# Designing a minibinder against the histone chaperone ASF1B

A single aspartate stands out at this site on anti-silencing function 1B (ASF1B), the only acidic side chain in a largely nonpolar patch of strands and loops. The binder is a 75-residue miniprotein. Every structure and outcome here is computed, and none has been measured.

Target sequence: MAKVSVLNVAVLENPSPFHSPFRFEISFECSEALADDLEWKIIYVGSAESEEFDQILDSVLVGPVPAGRHMFVFQADAPNPALIPETDAVGVTVVLITCTYHGQEFIRVGYYVNNEYPNPELRENPPPKPDFSQLQRNILASNPRVTRFHINWDSNTDRLEAPENQDPALGCGLPLSYTPIKGLGLPGYIPGLLPENSMDCM

Starting binder: MKIYLINLPDGKSLVIYLFKNGDLDVWYKDGNLSYEVVLEKYDPDNPYYGPEVEIDGEEYTLYIYIDEDSRRLEQ

Predicted complex (target, then binder):
Amino acid sequence: MAKVSVLNVAVLENPSPFHSPFRFEISFECSEALADDLEWKIIYVGSAESEEFDQILDSVLVGPVPAGRHMFVFQADAPNPALIPETDAVGVTVVLITCTYHGQEFIRVGYYVNNEYPNPELRENPPPKPDFSQLQRNILASNPRVTRFHINWDSNTDRLEAPENQDPALGCGLPLSYTPIKGLGLPGYIPGLLPENSMDCM
Amino acid sequence: MKIYLINLPDGKSLVIYLFKNGDLDVWYKDGNLSYEVVLEKYDPDNPYYGPEVEIDGEEYTLYIYIDEDSRRLEQ
Repeated sequence: MAKVSVLNVAVLENPSPFHSPFRFEISFECSEALADDLEWKIIYVGSAESEEFDQILDSVLVGPVPAGRHMFVFQADAPNPALIPETDAVGVTVVLITCTYHGQEFIRVGYYVNNEYPNPELRENPPPKPDFSQLQRNILASNPRVTRFHINWDSNTDRLEAPENQDPALGCGLPLSYTPIKGLGLPGYIPGLLPENSMDCM
Repeated sequence: MKIYLINLPDGKSLVIYLFKNGDLDVWYKDGNLSYEVVLEKYDPDNPYYGPEVEIDGEEYTLYIYIDEDSRRLEQ
């Protein structure tokens, strides 16, 4: 049974200028005290075409974690626009919130993010080179995609029974979990995602 | 950055944001209300009366000093 369950994620100060920090209010419940920290990350997907353009905006450790319900605000600076492909700067992309325990990702919350010019002239005749100073970022907060992963909550390298399936001769690099958490960070994209403000969709 | 979560008596709690430069941003939760407060390092020559907490090996006493701006942020 999972020791940590996310109760809610509230998207704060949205929409905002592209350069504004991301601010999320994360509420979660911990069924029993954790011995080690949770690690939370905010990841901006610079291009859905390739994970190489993913930017980890910030990483925060949360702990010690007593049993009960908890809430914190996770703020991270906006992504570096120089690292975003020009063809992907305007339009829809993804921001991810992930949490790991002992290096094991147990939850991923994805939001579609629409970057568009609020100025109608720029929207109709966009500059060939994106002008991030004129972009508005709108996180589609009413349509989160939540993926949960089973992990070993009691695992500790020193206290774990070594799994026999970790035979050194095989290497066991077969799990594709490494690949699906990057670039493809929002499994099962919501096809009905509106190009307008998603808060109205719900 | 490191975030500490501390349960206090009577269902109250603290959320403490420890920045890399050593600064603390401390929020006190009482039911649905949240307040920015100040923690002071324990000083035996000038002790504050309040809950004691330990952060990163240092002992602090909760000193509740409610900032009017933090109330606006909660709303």

The binder's first strand pairs with the target's backbone at Leu61 and Gly63, and its second strand reaches the target's Phe72 and Val73. Each candidate is made from the running best and compared with it. Changed residues always belong to the binder, and the residues they contact belong to the target.

## Around the target's Met71

Problem: The binder's Phe19, Lys29 and Tyr65 have no steady hold on the target. How do F19K, K29R and Y65D together change affinity?

Solution: They probably raise it, and this candidate becomes the running best with all three changes. Arg29, on the third strand, lies against Met71, while Lys19 and Asp65 make no lasting contact. Arginine's long side chain and flat tip may suit the methionine, but no change is tested alone, so none can take the credit.

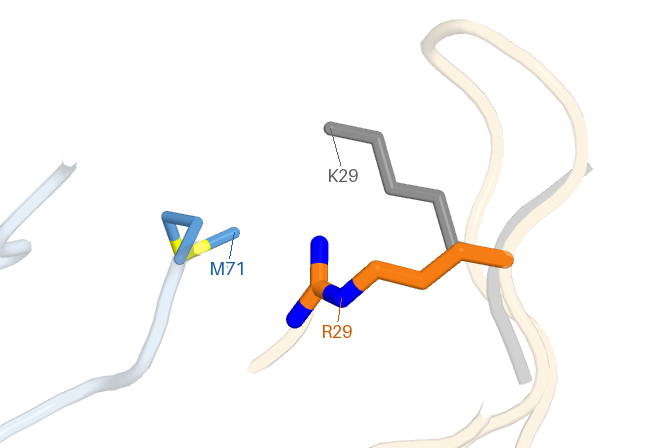
K29R near the target's Met71, with the old side chain gray, the new one orange and target residues blue, as in every close-up. Each close-up shows one of several predicted models, with close polar atoms joined by dashes; some don't hold up in repeat predictions, and the text doesn't count them.

Problem: Val15, on the second strand, only grazes Met71 and Phe72. Is complex formation favoured or disfavoured by V15P?

Solution: Disfavoured, by prediction. Pro15 rests on Phe72, the binder's Ser13 hydrogen-bonds to His70, and its Leu5 trades Phe28 for Val65. However, its Asn7 loses a hydrogen bond to the Ala67 backbone. Proline lacks an amide hydrogen and may distort the strand enough to outweigh the new contacts.

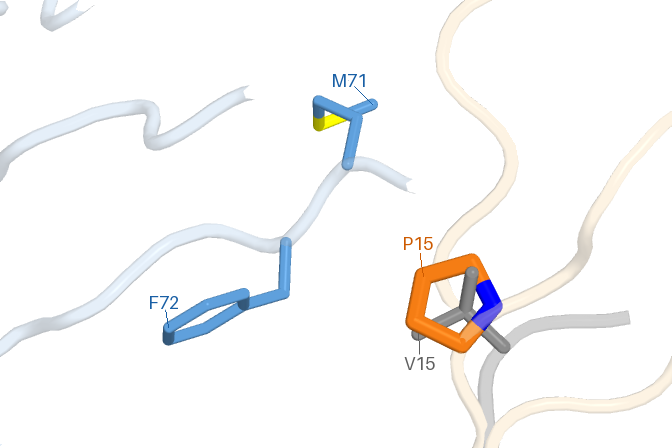
V15P beside the target's Met71 and Phe72.

## The binder's first and seventh strands

Problem: Ile3, on the first strand, nestles against Val60, Val62 and Phe72, and its backbone hydrogen-bonds to Leu61 and Gly63. What happens to binding when the binder carries I3D?

Solution: Binding probably deteriorates sharply. The candidate cannot be placed reliably on the target. A likely reason is that burying a carboxylate among nonpolar side chains strips it of water without offering it a partner.

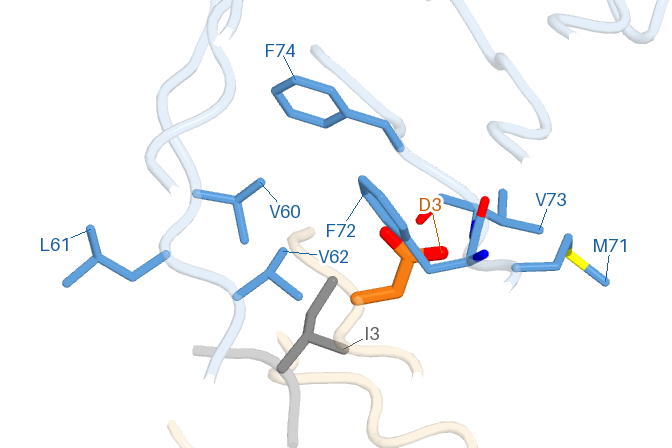
I3D laid onto the earlier design's pose, near the target's Val60, Val62 and Phe72.

Problem: Lys2 forms a salt bridge with Asp37 and lies along Leu61 and Gly63. Imagine a binder that differs from the running best only by K2L. How would its affinity compare?

Solution: Predicted affinity is far lower, and no dependable binding arrangement emerges. Leucine offers a greasy surface but cannot pair with Asp37, which suggests that the lysine's charged tip matters.

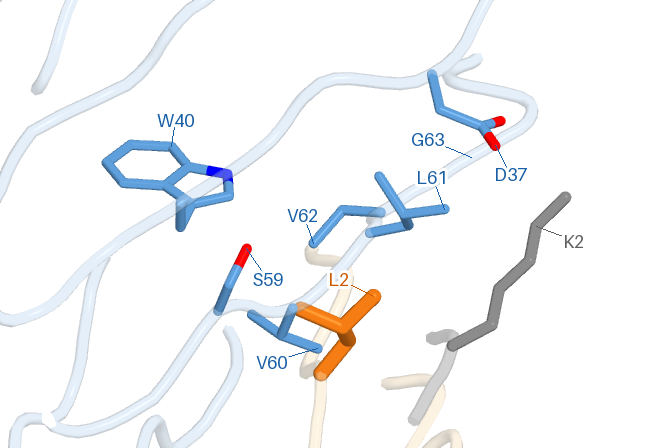
K2L laid onto the earlier design's pose, near the target's Asp37, Leu61 and Gly63.

Problem: Asn7, further along the first strand, rests against Pro66 and hydrogen-bonds to the Ala67 backbone. With N7G, does the binder become less sticky toward the target?

Solution: Yes, it is predicted to be less sticky. Gly7 keeps neither contact, and the binder's Leu5 slips off Phe28. Removing the side chain presumably releases this end of the strand from the target's loop, and glycine's flexibility may loosen it further.

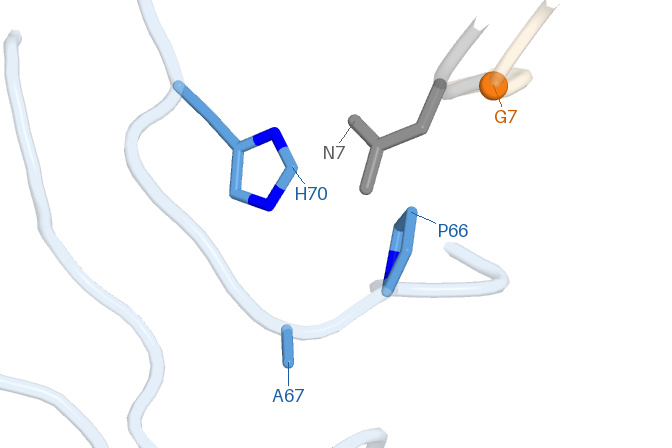
N7G beside the target's Pro66, Ala67 and His70.

Problem: The binder's Glu74, on the seventh strand, just brushes Met71. How does E74T change affinity?

Solution: It probably leaves affinity about the same, so the change is not kept. Thr74 has no steady contact, and the binder is modelled in a different pose. The glutamate's light touch seems to contribute little, though the altered pose makes that reading less certain.

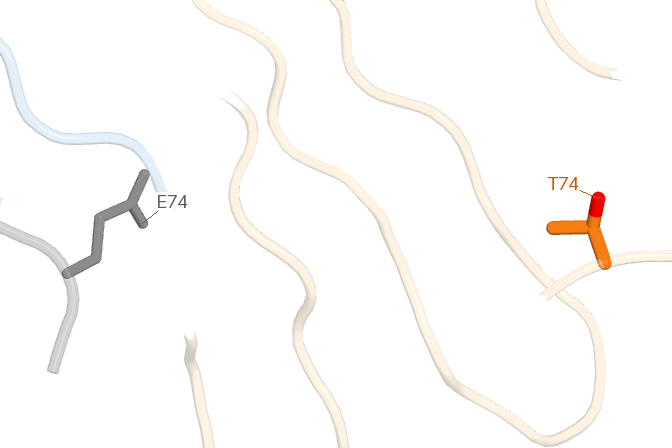
E74T with the old binder laid onto the new pose and no target residue close enough to draw.

Problem: Lys2 still bridges to Asp37 and leans on Leu61 and Gly63. Is complex formation favoured or disfavoured by K2T?

Solution: It is predicted to be strongly disfavoured. Thr2 retains only a glancing contact with Leu61. Threonine generally suits strands, but it appears too short to cover this surface and has no charge to offer Asp37.

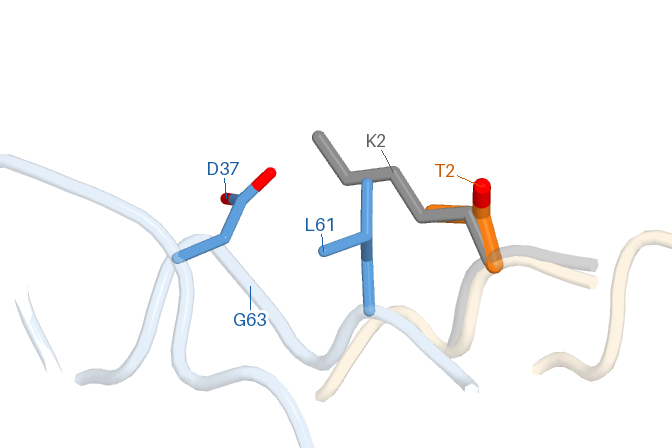
K2T near the target's Asp37, Leu61 and Gly63.

Problem: Ile3 sits among Val60, Val62 and Phe72, with its backbone paired to the target's. What happens to binding when the binder carries I3W?

Solution: Binding probably deteriorates greatly, and the modelling finds no trustworthy placement. Tryptophan is hydrophobic, but its rigid double ring is probably too bulky for the space beside the paired strands.

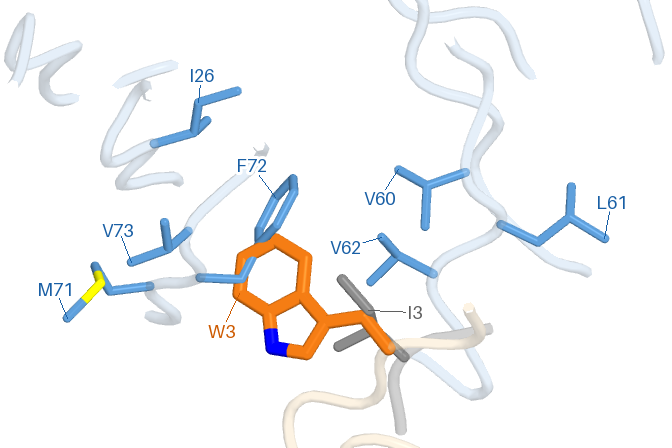
I3W laid onto the earlier design's pose, near the target's Val60, Val62 and Phe72.

Problem: Imagine a binder that differs from the running best only by I3Y, replacing the same isoleucine against Val60, Val62 and Phe72. How would its affinity compare?

Solution: Expected affinity is much lower. Tyr3 keeps those contacts and the backbone pairing, and it adds a hydrogen bond to the Val73 backbone, while the binder's Tyr17 loses its own bond there. The two tyrosines may compete for one partner, and the ring may crowd the site. Preserving contacts does not guarantee a good fit.

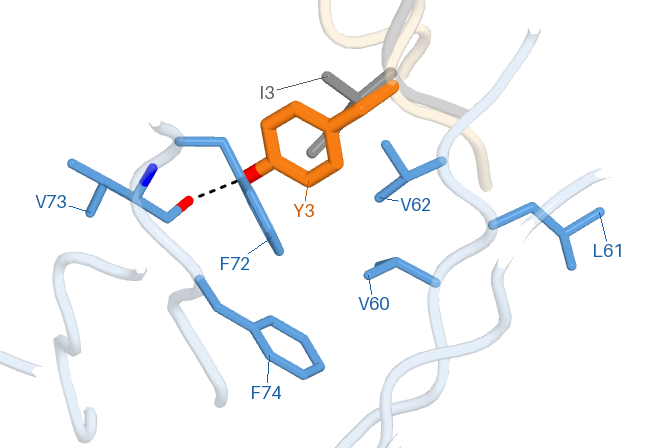
I3Y near the target's Val60, Val62, Phe72 and Val73.

Problem: The binder's Glu74 makes only its faint contact with Met71. With E74D, does the binder become less sticky?

Solution: No, it is predicted to be about equally sticky, and Glu74 stays. The shorter Asp74 holds nothing steadily. Together with the threonine result, this suggests that the position matters little to the interface.

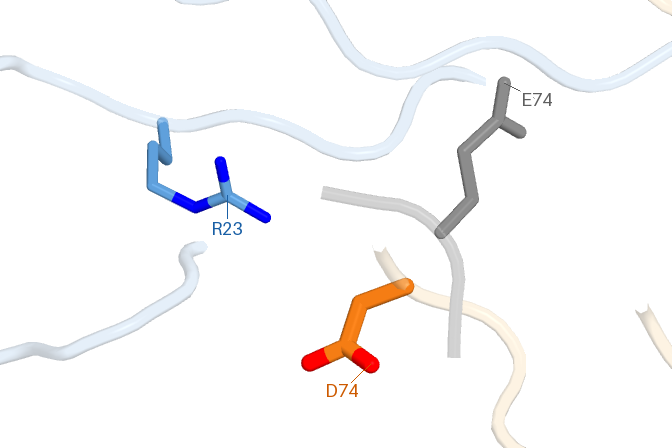
E74D with the old binder laid onto the new pose, showing the target's Arg23.

Problem: The binder's Arg71, also on the seventh strand, has no lasting contact with the target. How does R71V change affinity?

Solution: It probably raises it, and this candidate becomes the running best. Val71 makes no steady contact either, but other binder residues shift. Leu5 trades Phe28 for Pro66, Lys2 no longer rests against Gly63, and Asp69 settles on Pro64, close to the like-charged Asp37. These mixed shifts do not clearly explain the gain, though valine's preference for strands may steady the binder.

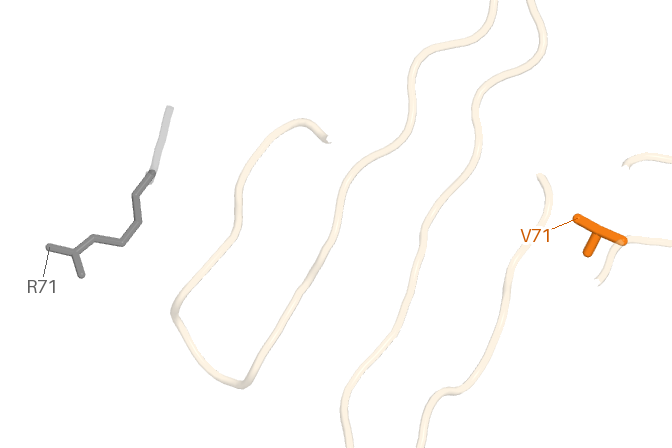
R71V with the old binder laid onto the new pose and no target residue close enough to draw.

## The paired strand edge

Problem: Lys2 now bridges to Asp37, touches Leu61 and hydrogen-bonds to the Gly63 backbone. Ile3 pairs with the target's backbone and meets Val62 and Phe72, while Leu5 meets Val62, Pro66 and His70. Is complex formation favoured or disfavoured by K2R, I3M and L5V together?

Solution: Heavily disfavoured, by prediction, with no reliable arrangement of the complex. Charge and nonpolar character are conserved, so side-chain shape probably matters along this strand. The blame cannot be assigned to any one change.

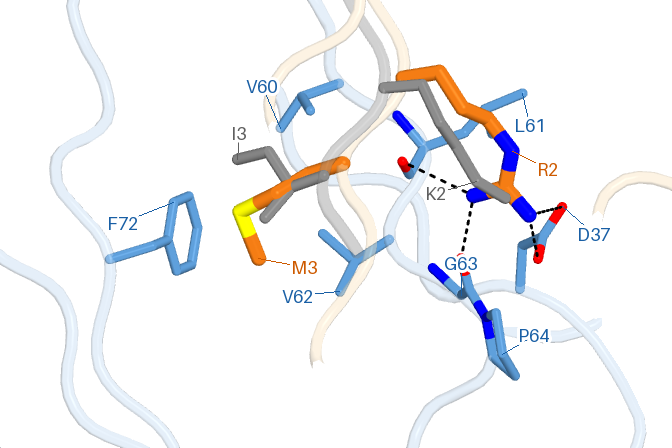
I3M and K2R near the target's Asp37, Leu61, Val62 and Phe72.

Problem: Lys2 engages Asp37, Leu61 and the Gly63 backbone. What happens to binding when the binder carries K2F?

Solution: Binding probably deteriorates. Phe2 keeps the Leu61 contact but loses the salt bridge and the hydrogen bond. The binder's Ile3 regains Val60, and its Asp69 leaves Pro64. As with leucine and threonine, an uncharged side chain seems unable to replace lysine's polar interactions.

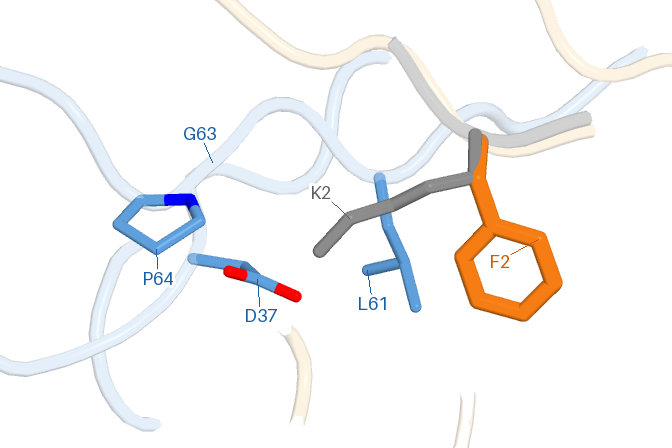
K2F near the target's Asp37, Leu61, Gly63 and Pro64.

Problem: Met1 lies against Val60 and shares a backbone hydrogen bond with Leu61. Imagine a binder that differs from the running best only by M1W. How would its affinity compare?

Solution: Predicted affinity is lower. Trp1 keeps both interactions, touches Asp58 and Phe74, and hydrogen-bonds to Asp58 and the Ser59 backbone. The binder's Lys2 and Ile3 also pick up Gly63 and Val60, respectively. The contacts do not account for the decline, since the interface looks richer.

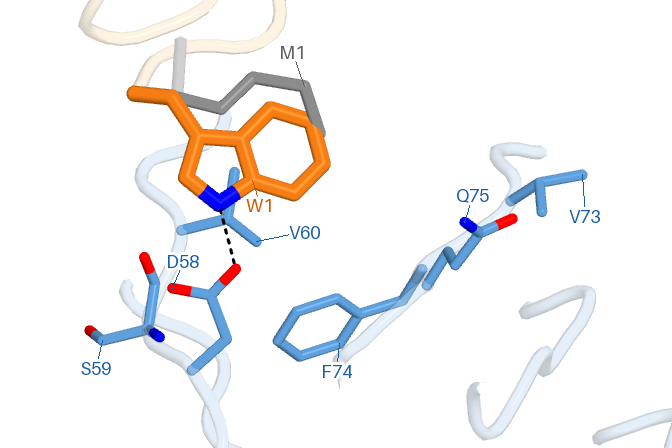
M1W near the target's Asp58, Ser59, Val60 and Phe74.

## The target's loops and the binder's periphery

Problem: The binder's Asp69, on the seventh strand, rests on Pro64 with its negative charge near Asp37. With D69N, does the binder become less sticky?

Solution: No, it is predicted to become stickier, and this candidate becomes the running best. Asn69 hydrogen-bonds to Asp37, while both it and the binder's Tyr4 let go of Pro64. Swapping a carboxylate for a similarly sized amide likely turns repulsion into attraction, outweighing the lost packing.

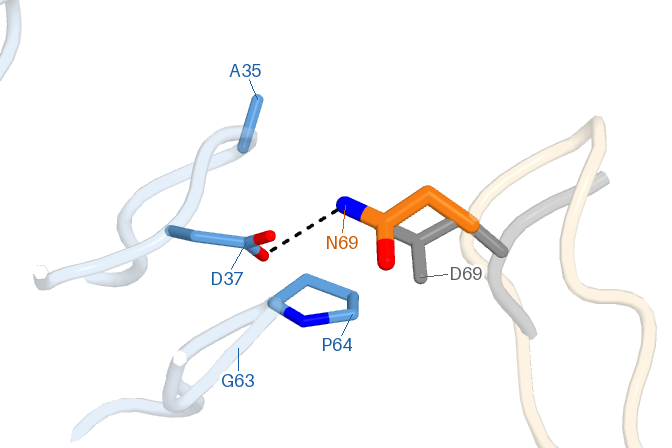
D69N near the target's Asp37, Gly63 and Pro64.

Problem: Leu33, on the fourth strand, has no steady contact with the target. How does L33N change affinity?

Solution: It probably leaves affinity about the same, and Leu33 stays. Asn33 also remains clear of the target, which is likely why the switch to a polar side chain matters little.

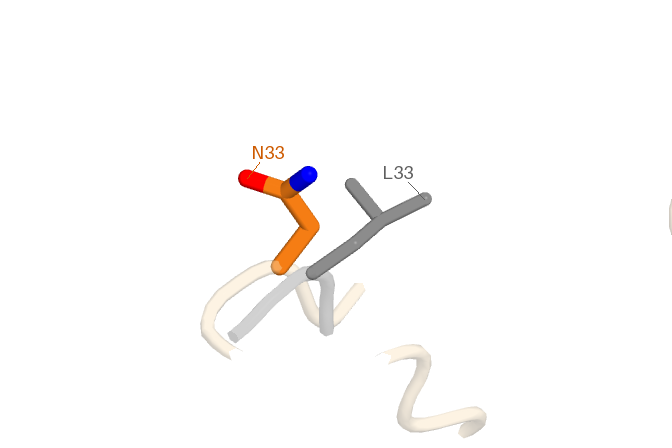
L33N, with no target residue close enough to draw.

Problem: Lys2 holds Asp37, Leu61 and the Gly63 backbone, Leu5 meets Val62, Pro66 and His70, and Arg29 lies on Met71. Is complex formation favoured or disfavoured by K2R, L5M and R29K together?

Solution: It is computed to be disfavoured. Arg2 keeps the salt bridge and the Leu61 contact but loses the Gly63 hydrogen bond. Met5 gives up Pro66 and reaches Phe28 and Phe72, Lys29 still touches Met71, and the binder's Tyr4 returns to Pro64. The lost bond or the altered packing could be responsible, but their effects cannot be separated.

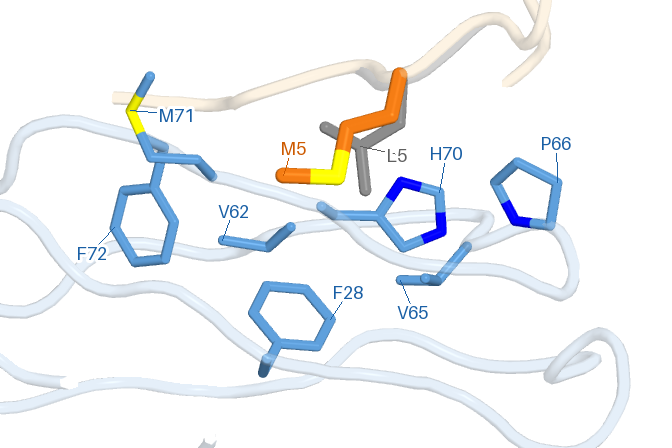
L5M near the target's Phe28, Val62, Pro66, His70 and Phe72.

## What the target wants from a binder

The best design overall carries F19K, K29R, Y65D, R71V and D69N. Its interface is modelled with confidence, and its predicted binding is far better than that of the starting binder.

Final binder: MKIYLINLPDGKSLVIYLKKNGDLDVWYRDGNLSYEVVLEKYDPDNPYYGPEVEIDGEEYTLYIDIDENSVRLEQ

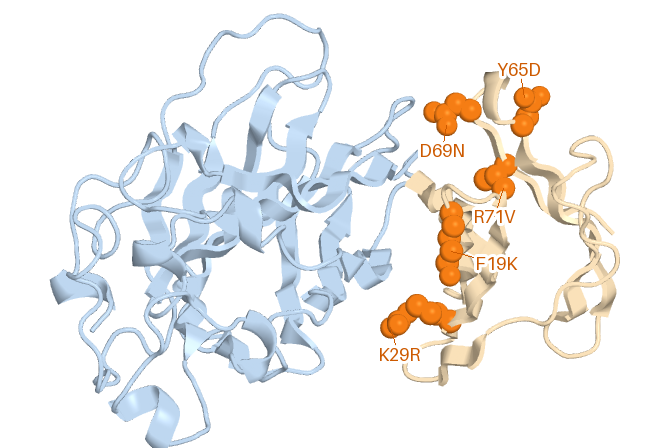
The final complex, with the target pale blue, the binder pale orange and side chains that differ from the start as orange spheres.

The predictions favour a binder whose first strand pairs with the target's backbone at Leu61 and Gly63. Position 3 calls for a compact, branched, nonpolar side chain, isoleucine, against the target's Val60, Val62 and Phe72. The target's Asp37 is best met by lysine at position 2 and a neutral hydrogen-bond donor, asparagine, at position 69.

The favoured design also keeps Met1 on the target's Val60, Leu5 and Asn7 against its Pro66 loop, and Tyr17 bonded to its Val73 backbone. Arg29 covers the target's Met71, though its own contribution is unresolved. The binder's Val71 appears to help indirectly, and its positions 33 and 74 tolerate the changes tried.

The predictions argue against an acid or a large ring at position 3, an uncharged residue at 2, tryptophan at 1, glycine at 7, proline at 15, and negative charge beside the target's Asp37.